The target was a thioredoxin family protein from Domibacillus.

Target sequence: MKTVESILEYTAKPKSALYVYTSMCGTCQVAGKMLDVVEAMNTDVPLQRININYYEEIAHRFEIESVPCLLLFEQSVLKKKIYAFQSVPYIYEEIRSL

Starting binder sequence: GNSEEEKEKIKRLIDIFRDLAEYYKENKDEMSKEEKEFIEQIIEYLKDVVKDLAKDADPELKEEAEAFIKEIEKFLEYMRANQ

In silico complex, binder last:
């Protein structure tokens, strides 16, 4: 199980994405499938996925208001929070263009 | 692009499609309309990506891609008939 410290260290990469979800969440399941496709297309941006139920400190730190949520980082700086995933092309472009 | 890299990408897309199709079949009665529409959109996008990958592919990869596209189209028909 990942520590909060290791999650935060991951965001210090030049570019990274953090996907935040919860169990028993249908929209999270579909958003996760969207991200599976995005990863198969290869963005060169590393992606972490965490279950918010085990990481409330992360939710508080980044002021996450709901799930699913995709956080985009550049050198530890939160650049964007995405709650409306819209489409695979949209998410792919948001991650790729970071 | 690179033929081996494109083959591997198509295999990953096939796996994702089959996982999505199974998820839909097992959960369709409990899904919202919005969730069903997202799954259909993802599957349509997969079809488009595979079509693009097949355009410059060698004959073996083209045959594999065309078979996969037919599988996707059959599943889309199934989804539309069940909505």
């Amino acid at each position: 199980m990942k520590t909060v410290e290791s999650i935060l260290e991951y965001t210090a990469k030049p570019k990274s994405a953090l996907y935040v979800y919860t169990s028993m969440c249908g929209t999270c399941q579909v958003a996760g499938k969207m991200l599976d496709v995005v990863e198969a297309m290869n963005t060169d941006v590393p992606l972490q996925r965490i279950n918010i139920n085990y990481y409330e400190e992360i939710a508080h730190r980044f002021e996450i208001e709901s799930v699913p949520c995709l956080l985009l980082f550049e050198q530890s700086v939160l650049k964007k929070k995405i709650y409306a995933f819209q489409s695979v092309p949209y998410i792919y472009e948001e991650i790729r263009s970071l | 692009g690179n033929s081996e890299e494109e083959k591997e990408k198509i295999k990953r897309l096939i796996d994702i499609f089959r996982d999505l199709a199974e998820y839909y079949k097992e959960n369709k009665d409990e899904m919202s309309k919005e969730e069903k529409e997202f799954i259909e959109q993802i599957i349509e996008y997969l079809k488009d990506v595979v079509k693009d990958l097949a355009k410059d592919a060698d004959p073996e990869l083209k045959e594999e891609a065309e078979a996969f596209i037919k599988e996707i189209e059959k599943f889309l028909e199934y989804m539309r008939a069940n909505q």

All structures and binding outcomes were computed with a model, and none was measured.

## Design 1

According to the structural model, E35->S/F38->Y/Y45->I/V49->R greatly weakened binding, and the starting design stayed. No reliable pose emerged. Originally, all four residues lay along binder helix 2, with E35 hydrogen-bonded to the target's T27 backbone, F38 against target V30, M34 and Q86, Y45 against target V37, V88 and P89, and V49 against target M41. A smaller residue 45 and a charge at 49 may have suited this largely nonpolar surface poorly.

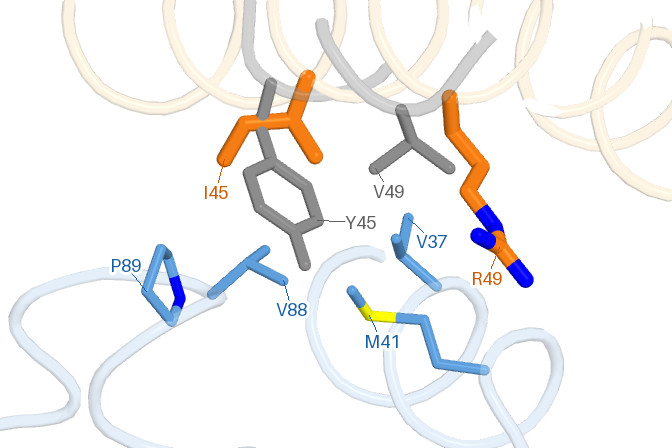
Y45->I and V49->R near target V37, M41, V88 and P89, with old side chains gray, new ones orange and target residues blue. Only one of the repeated predictions is pictured each time, with dashes for its possible hydrogen bonds; the text goes by what most predictions agree on, which may be fewer bonds.

## Design 2

Carrying Q41->L/Y45->R, the binder was predicted to bind far worse than the starting design and could not be placed with confidence. Leucine could not reproduce Q41's hydrogen bond to the target's Q86 backbone, and arginine put a charge where Y45 had covered nonpolar residues. Either could have contributed.

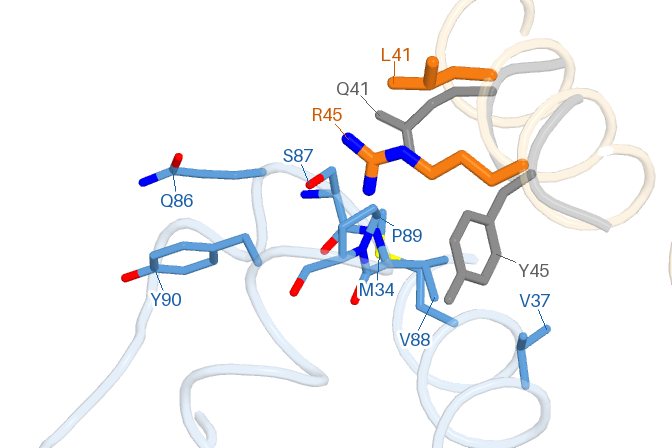
Y45->R and Q41->L, overlaid on the earlier pose, near target V37, Q86, V88 and P89.

## Design 3

K9->Q/R12->I/L20->Y/I42->M signalled a large loss of predicted affinity, leaving the pose uncertain. On binder helix 1, K9 had grazed target A40 and M41, R12 had rested on target A40, and L20 on target K33. Binder I42 had fitted against target M34 and V88. Bulkier or more flexible replacements may have disturbed this packing.

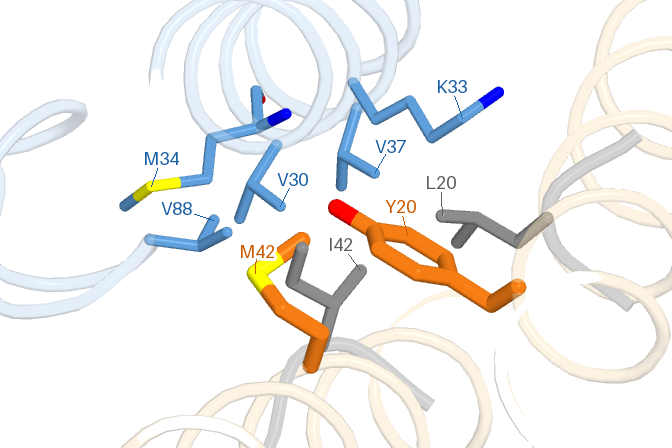
I42->M and L20->Y near target K33, M34 and V88.

## Design 4

The F38->M/I39->V variant outperformed the starting design in predicted binding and became the best design so far. Binder M38 lay against target V30 and A31, giving up phenylalanine's contacts with target M34 and Q86, while V39 still met target V30. Binder E35 gained a further hydrogen bond to target T27, and Q41 lost its bond to target Q86. Slimmer side chains may have let this end of helix 2 settle better, though neither mutation was tested alone.

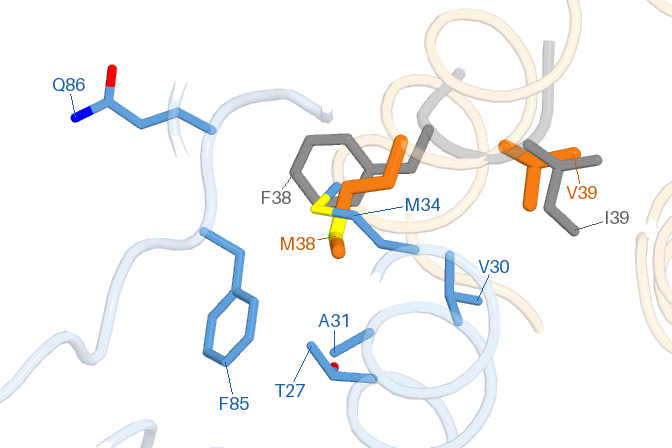
F38->M and I39->V near target V30, A31, M34 and Q86.

## Design 5

In the model, M31->P/E35->V/Q41->E/V49->T left binding about level with design 4, which was retained. Binder V35 still touched target G26 and T27 but made no hydrogen bonds, and loop residue P31 lost methionine's faint contact with target V30. Binder E41 and T49 kept their contacts with target S87 and M41, respectively. New packing of binder E34 and M38 on target T27 may have offset the missing bonds.

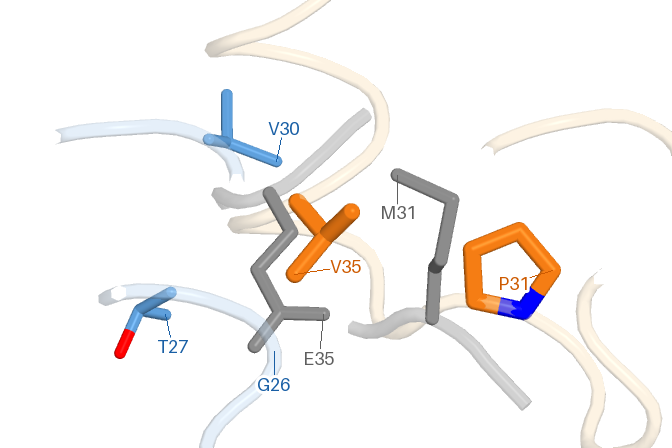
E35->V and M31->P near target G26, T27 and V30.

## Design 6

With K9->L/I16->T/L20->F/Q41->I, the binder was expected to bind much more weakly than design 4, and no dependable pose was found. Binder I16 had covered target D36 and V37, and threonine offered less nonpolar surface there. A rigid ring at binder position 20 may also have crowded target K33.

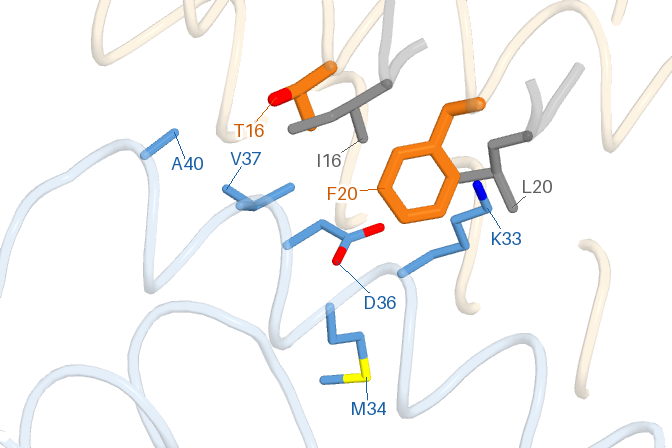
I16->T and L20->F near target K33, D36 and V37.

## Design 7

The prediction for K9->D/D19->E/Y23->F/E35->V was a steep affinity loss, without a trustworthy pose. The mutations lengthened binder D19, which had formed a salt bridge with target K33, removed the hydroxyl of Y23 beside target Q29, and reversed the charge next to target M41. Since E35->V had been tolerated in design 5, suspicion fell more on these helix 1 mutations.

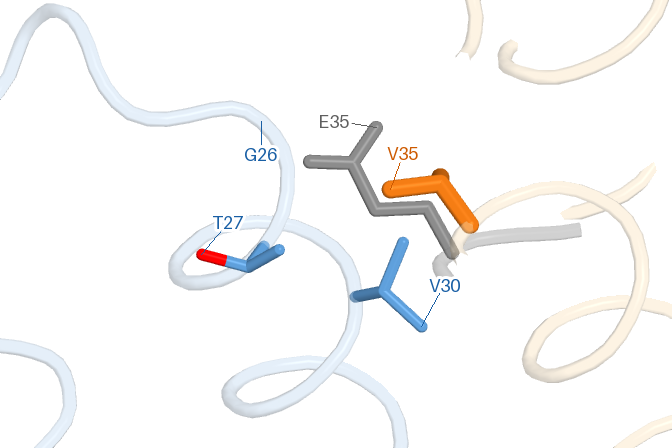
E35->V near target G26, T27 and V30.

## Design 8

Predicted binding of the K9->W/L20->M/I42->M/V49->I variant fell short of design 4. Binder W9 hydrogen-bonded to the target's A40 backbone, in place of lysine's packing on target M41. Binder M20, M42 and I49 kept their predecessors' partners, but Y45 shifted from target V37 to M41, and Y23 reached target K33. The altered shapes may have loosened the fit around target V37.

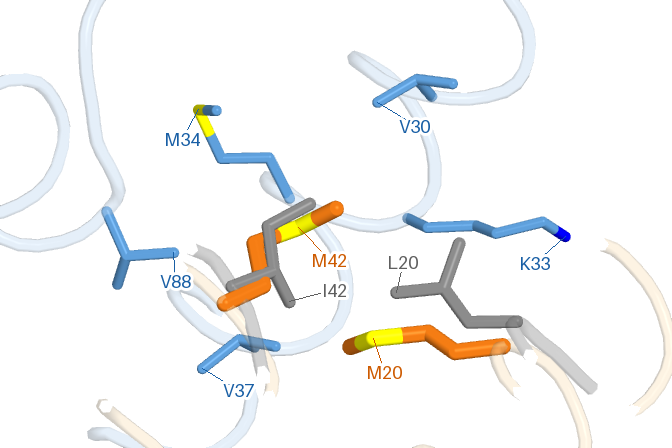
I42->M and L20->M near target K33, M34, V37 and V88.

## Design 9

According to the model, K11->L/E34->H/L46->V/P59->G strengthened binding over design 4, making this the best design so far. Of these positions, only 46 steadily touched the target, with valine meeting target V37 as leucine had. Binder Y45 added target M41 while keeping its other partners. The shorter residue 46 may have allowed closer seating, but the other mutations could also have helped indirectly.

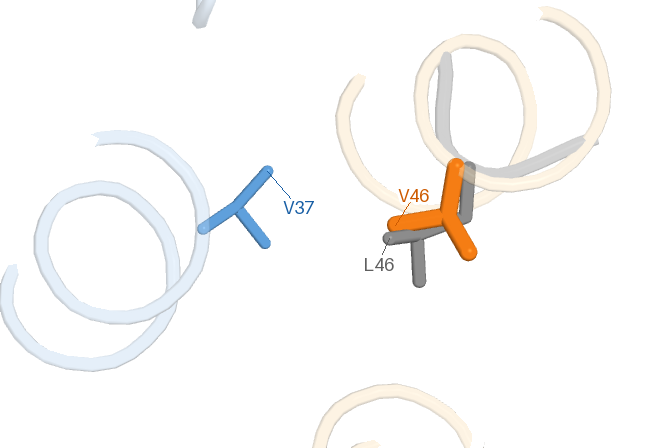
L46->V beside target V37.

## Design 10

Carrying R12->M/E35->M/I42->F/Y45->V, the binder was predicted to bind far worse than design 9, with its placement unresolved. Valine probably could not span target V37, M41, V88 and P89 as Y45 had, and phenylalanine may have overfilled I42's site at target M34 and V88. Binder E35's hydrogen-bonding group was also removed.

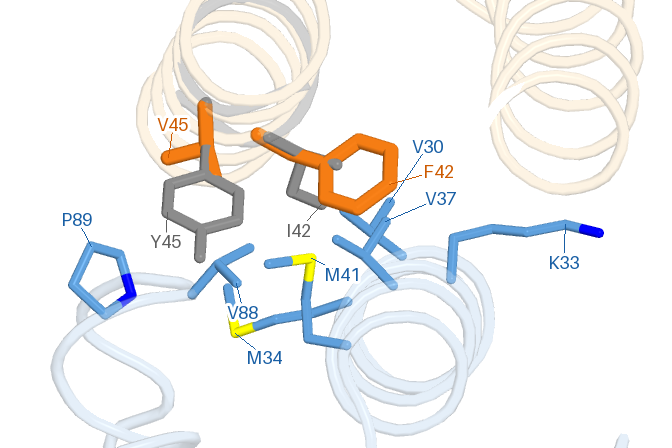
I42->F and Y45->V, overlaid on the earlier pose, near target M34, V37, V88 and P89.

## Design 11

L13->W/Y23->A pointed to a large drop in modelled affinity. Binder W13 pressed on target V37, A40 and M41, which leucine had only brushed, whereas A23 lost tyrosine's contact with target Q29 and merely grazed target K33. Binder K9, M38 and V46 lost contact with target M41, A31 and V37, respectively. The large ring may have wedged the proteins apart, with the loss of Y23 possibly adding to the cost.

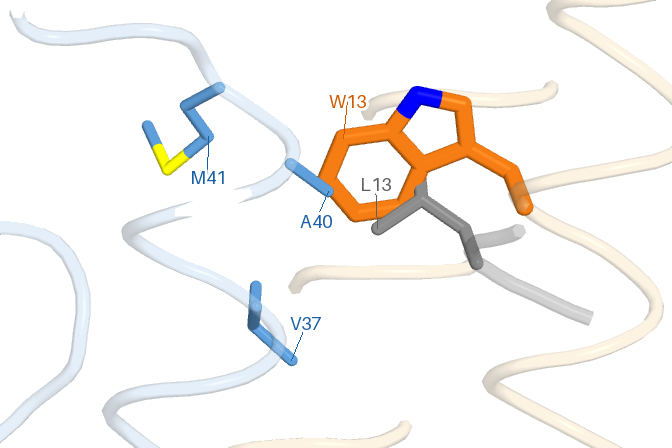
L13->W near target V37, A40 and M41.

## Design 12

The R12->Y/L20->F/V39->M/Q41->F variant ranked far below design 9 in predicted binding and yielded no credible pose. It introduced rings beside target A40, K33 and Q86, and a longer side chain against target V30. Crowding was plausible, but could not be traced to one mutation.

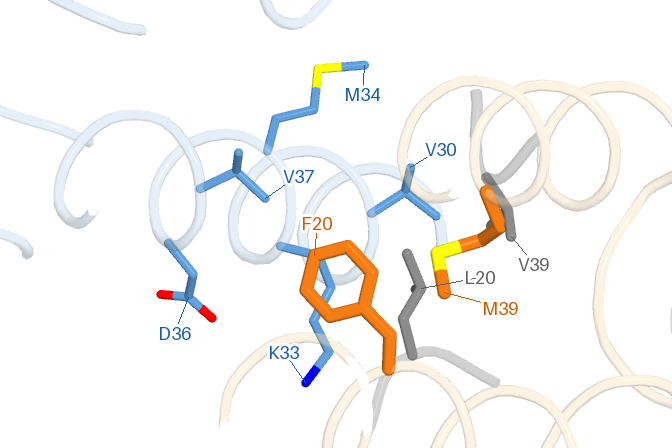
L20->F and V39->M near target V30, K33 and M34.

## Design 13

In the model, E8->A/S32->T left binding essentially unchanged, and design 9 was kept. Neither binder position, one in helix 1 and the other in a loop, had lasting target contact before or after.

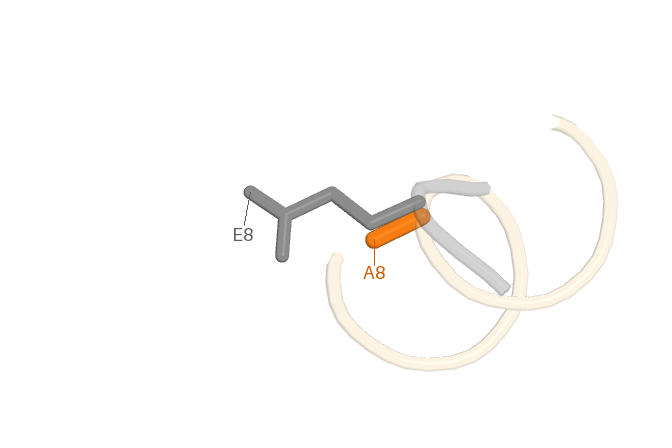
E8->A, with no target residue close enough to draw.

## Design 14

With E26->Q/E37->D, the binder was expected to bind much like design 9, which remained the reference. Both conservative mutations lay outside the binder's contact surface, probably explaining their lack of effect.

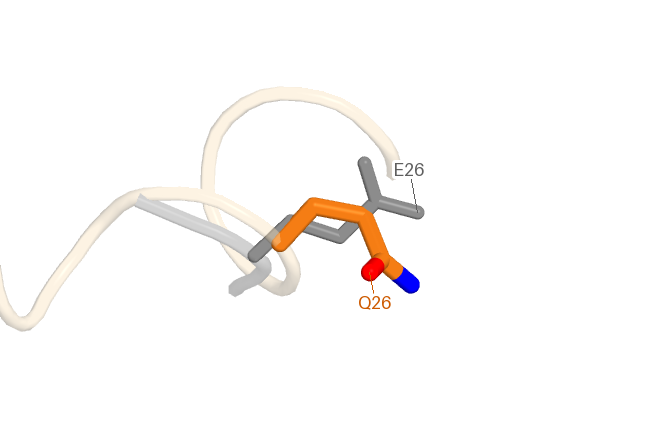
E26->Q, with no target residue near enough to show.

## Design 15

K9->L/E66->K registered no clear change in predicted affinity and was not carried forward. Binder L9 touched target A40 as well as M41, but Y45 lost target M41, perhaps an even trade. Position 66, on binder helix 3, stayed clear of the target.

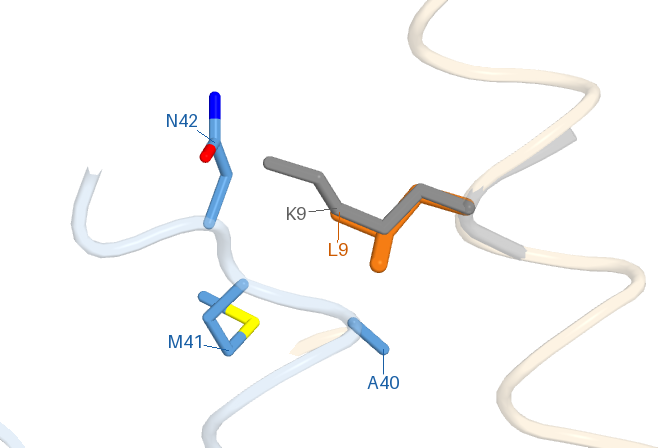
K9->L near target A40, M41 and N42.

## Design 16

Modelled binding of the L13->W/E35->R/Q41->N/V46->L variant trailed design 9 by a wide margin. Binder R35 packed on target G26, T27 and V30 without glutamate's hydrogen bonds. Binder W13 met only target A40, N41 had no steady partner, and L46 stayed on target V37. Although binder Y23 gained contacts, including a hydrogen bond to target Q29, K9 and V49 both lost target M41, and M38 lost target A31. As in design 11, tryptophan may have displaced the helices.

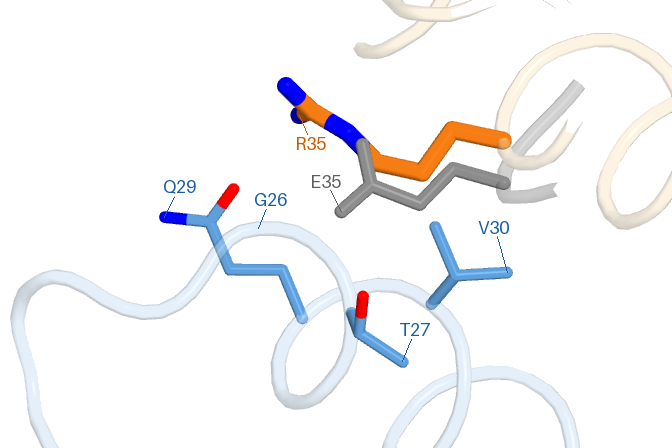
E35->R near target G26, T27, Q29 and V30.

## Design 17

According to the model, K9->R/Y45->R weakened binding relative to design 9. Binder R9 hydrogen-bonded to the target backbone at A40 and M41. R45 kept target V88 and P89 but lost V37 and M41, while binder I42 moved from target V88 to V30. The new hydrogen bonds apparently did not make up for the nonpolar surface left uncovered.

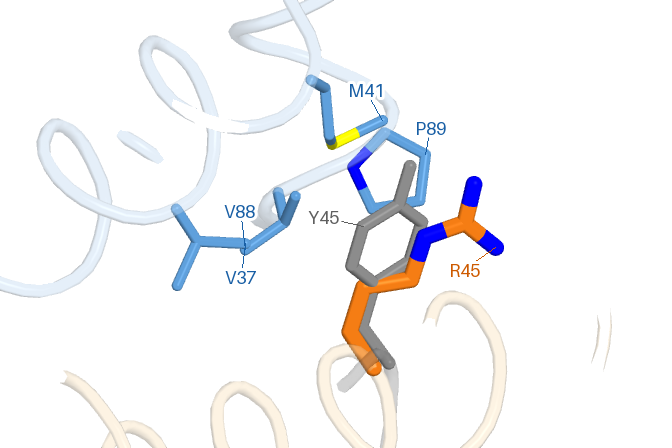
Y45->R near target V37, M41, V88 and P89.

## Design 18

Carrying L13->T/E35->A/M38->W/V46->L, the binder was predicted to bind far worse than design 9, and the model settled on no convincing pose. Tryptophan may have been too large for M38's place against target V30 and A31, while alanine could not replace E35's polar side chain at target T27.

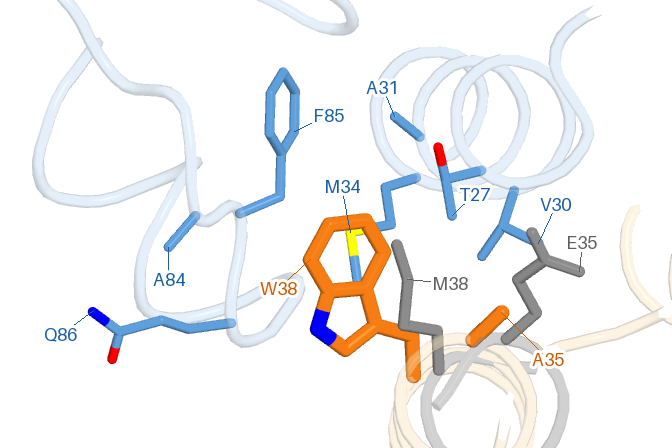
M38->W and E35->A near target T27, V30 and A31.

## Design 19

D52->G/F75->H suggested little change in computed affinity and was not adopted. These positions, on binder helices 2 and 3, made no sustained target contact in either form.

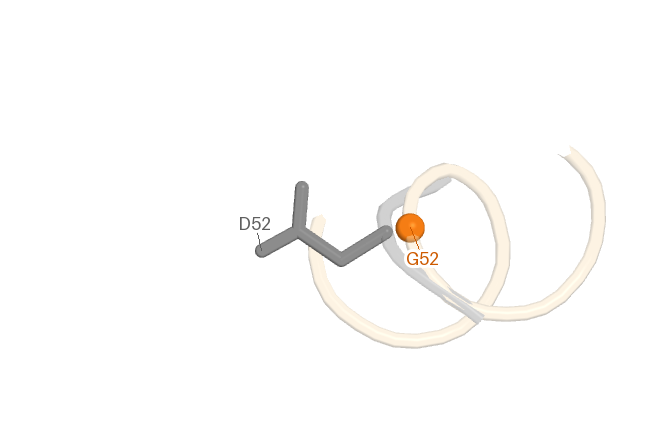
D52->G, with no target residue within drawing range.

## What the predictions favored

Design 9 was the best overall, with far stronger predicted binding than the start. It carried K11->L/E34->H/F38->M/I39->V/L46->V/P59->G.

Final binder sequence: GNSEEEKEKILRLIDIFRDLAEYYKENKDEMSKHEKEMVEQIIEYVKDVVKDLAKDADGELKEEAEAFIKEIEKFLEYMRANQ

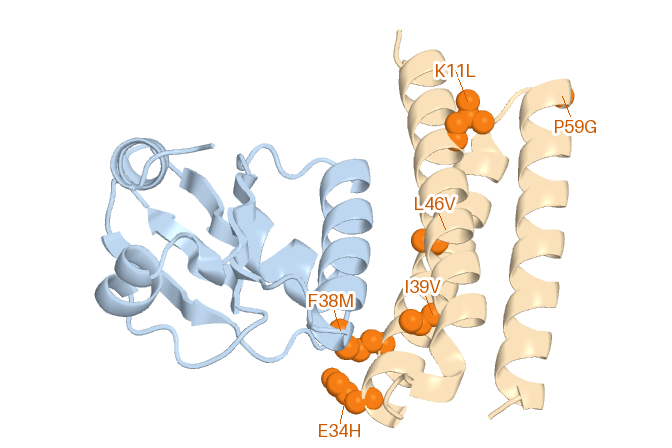
The final complex, with the target pale blue, the binder pale orange and side chains that differ from the start as orange spheres.

The predictions favored closely fitted nonpolar side chains along binder helix 2: M38 and V39 at target V30, I42 at target M34 and V88, and V46 and V49 at target V37 and M41. Binder Y45 supplied a broad ring across target V37, M41, V88 and P89, and every design replacing it lost predicted affinity. On helix 1, they favored aliphatic I16 and L20 against target V37 and K33, with R12 at target A40 and Y23 at target Q29.

Polar contacts completed the interface, with acidic binder D19 pairing with target K33 and E35 hydrogen-bonding to target T27, although valine at 35 was tolerated in one combination. Leucine at binder position 9, glutamate at 41 and threonine at 49 also appeared in designs with little predicted change.

The predictions argued against tryptophan at binder positions 13 and 38, aromatic rings at 20 and 42, and a small or charged residue at 45. Because mutations always came in groups, these preferences remained inferences, but added bulk or extra hydrogen bonds did not appear to compensate for a disturbed nonpolar fit.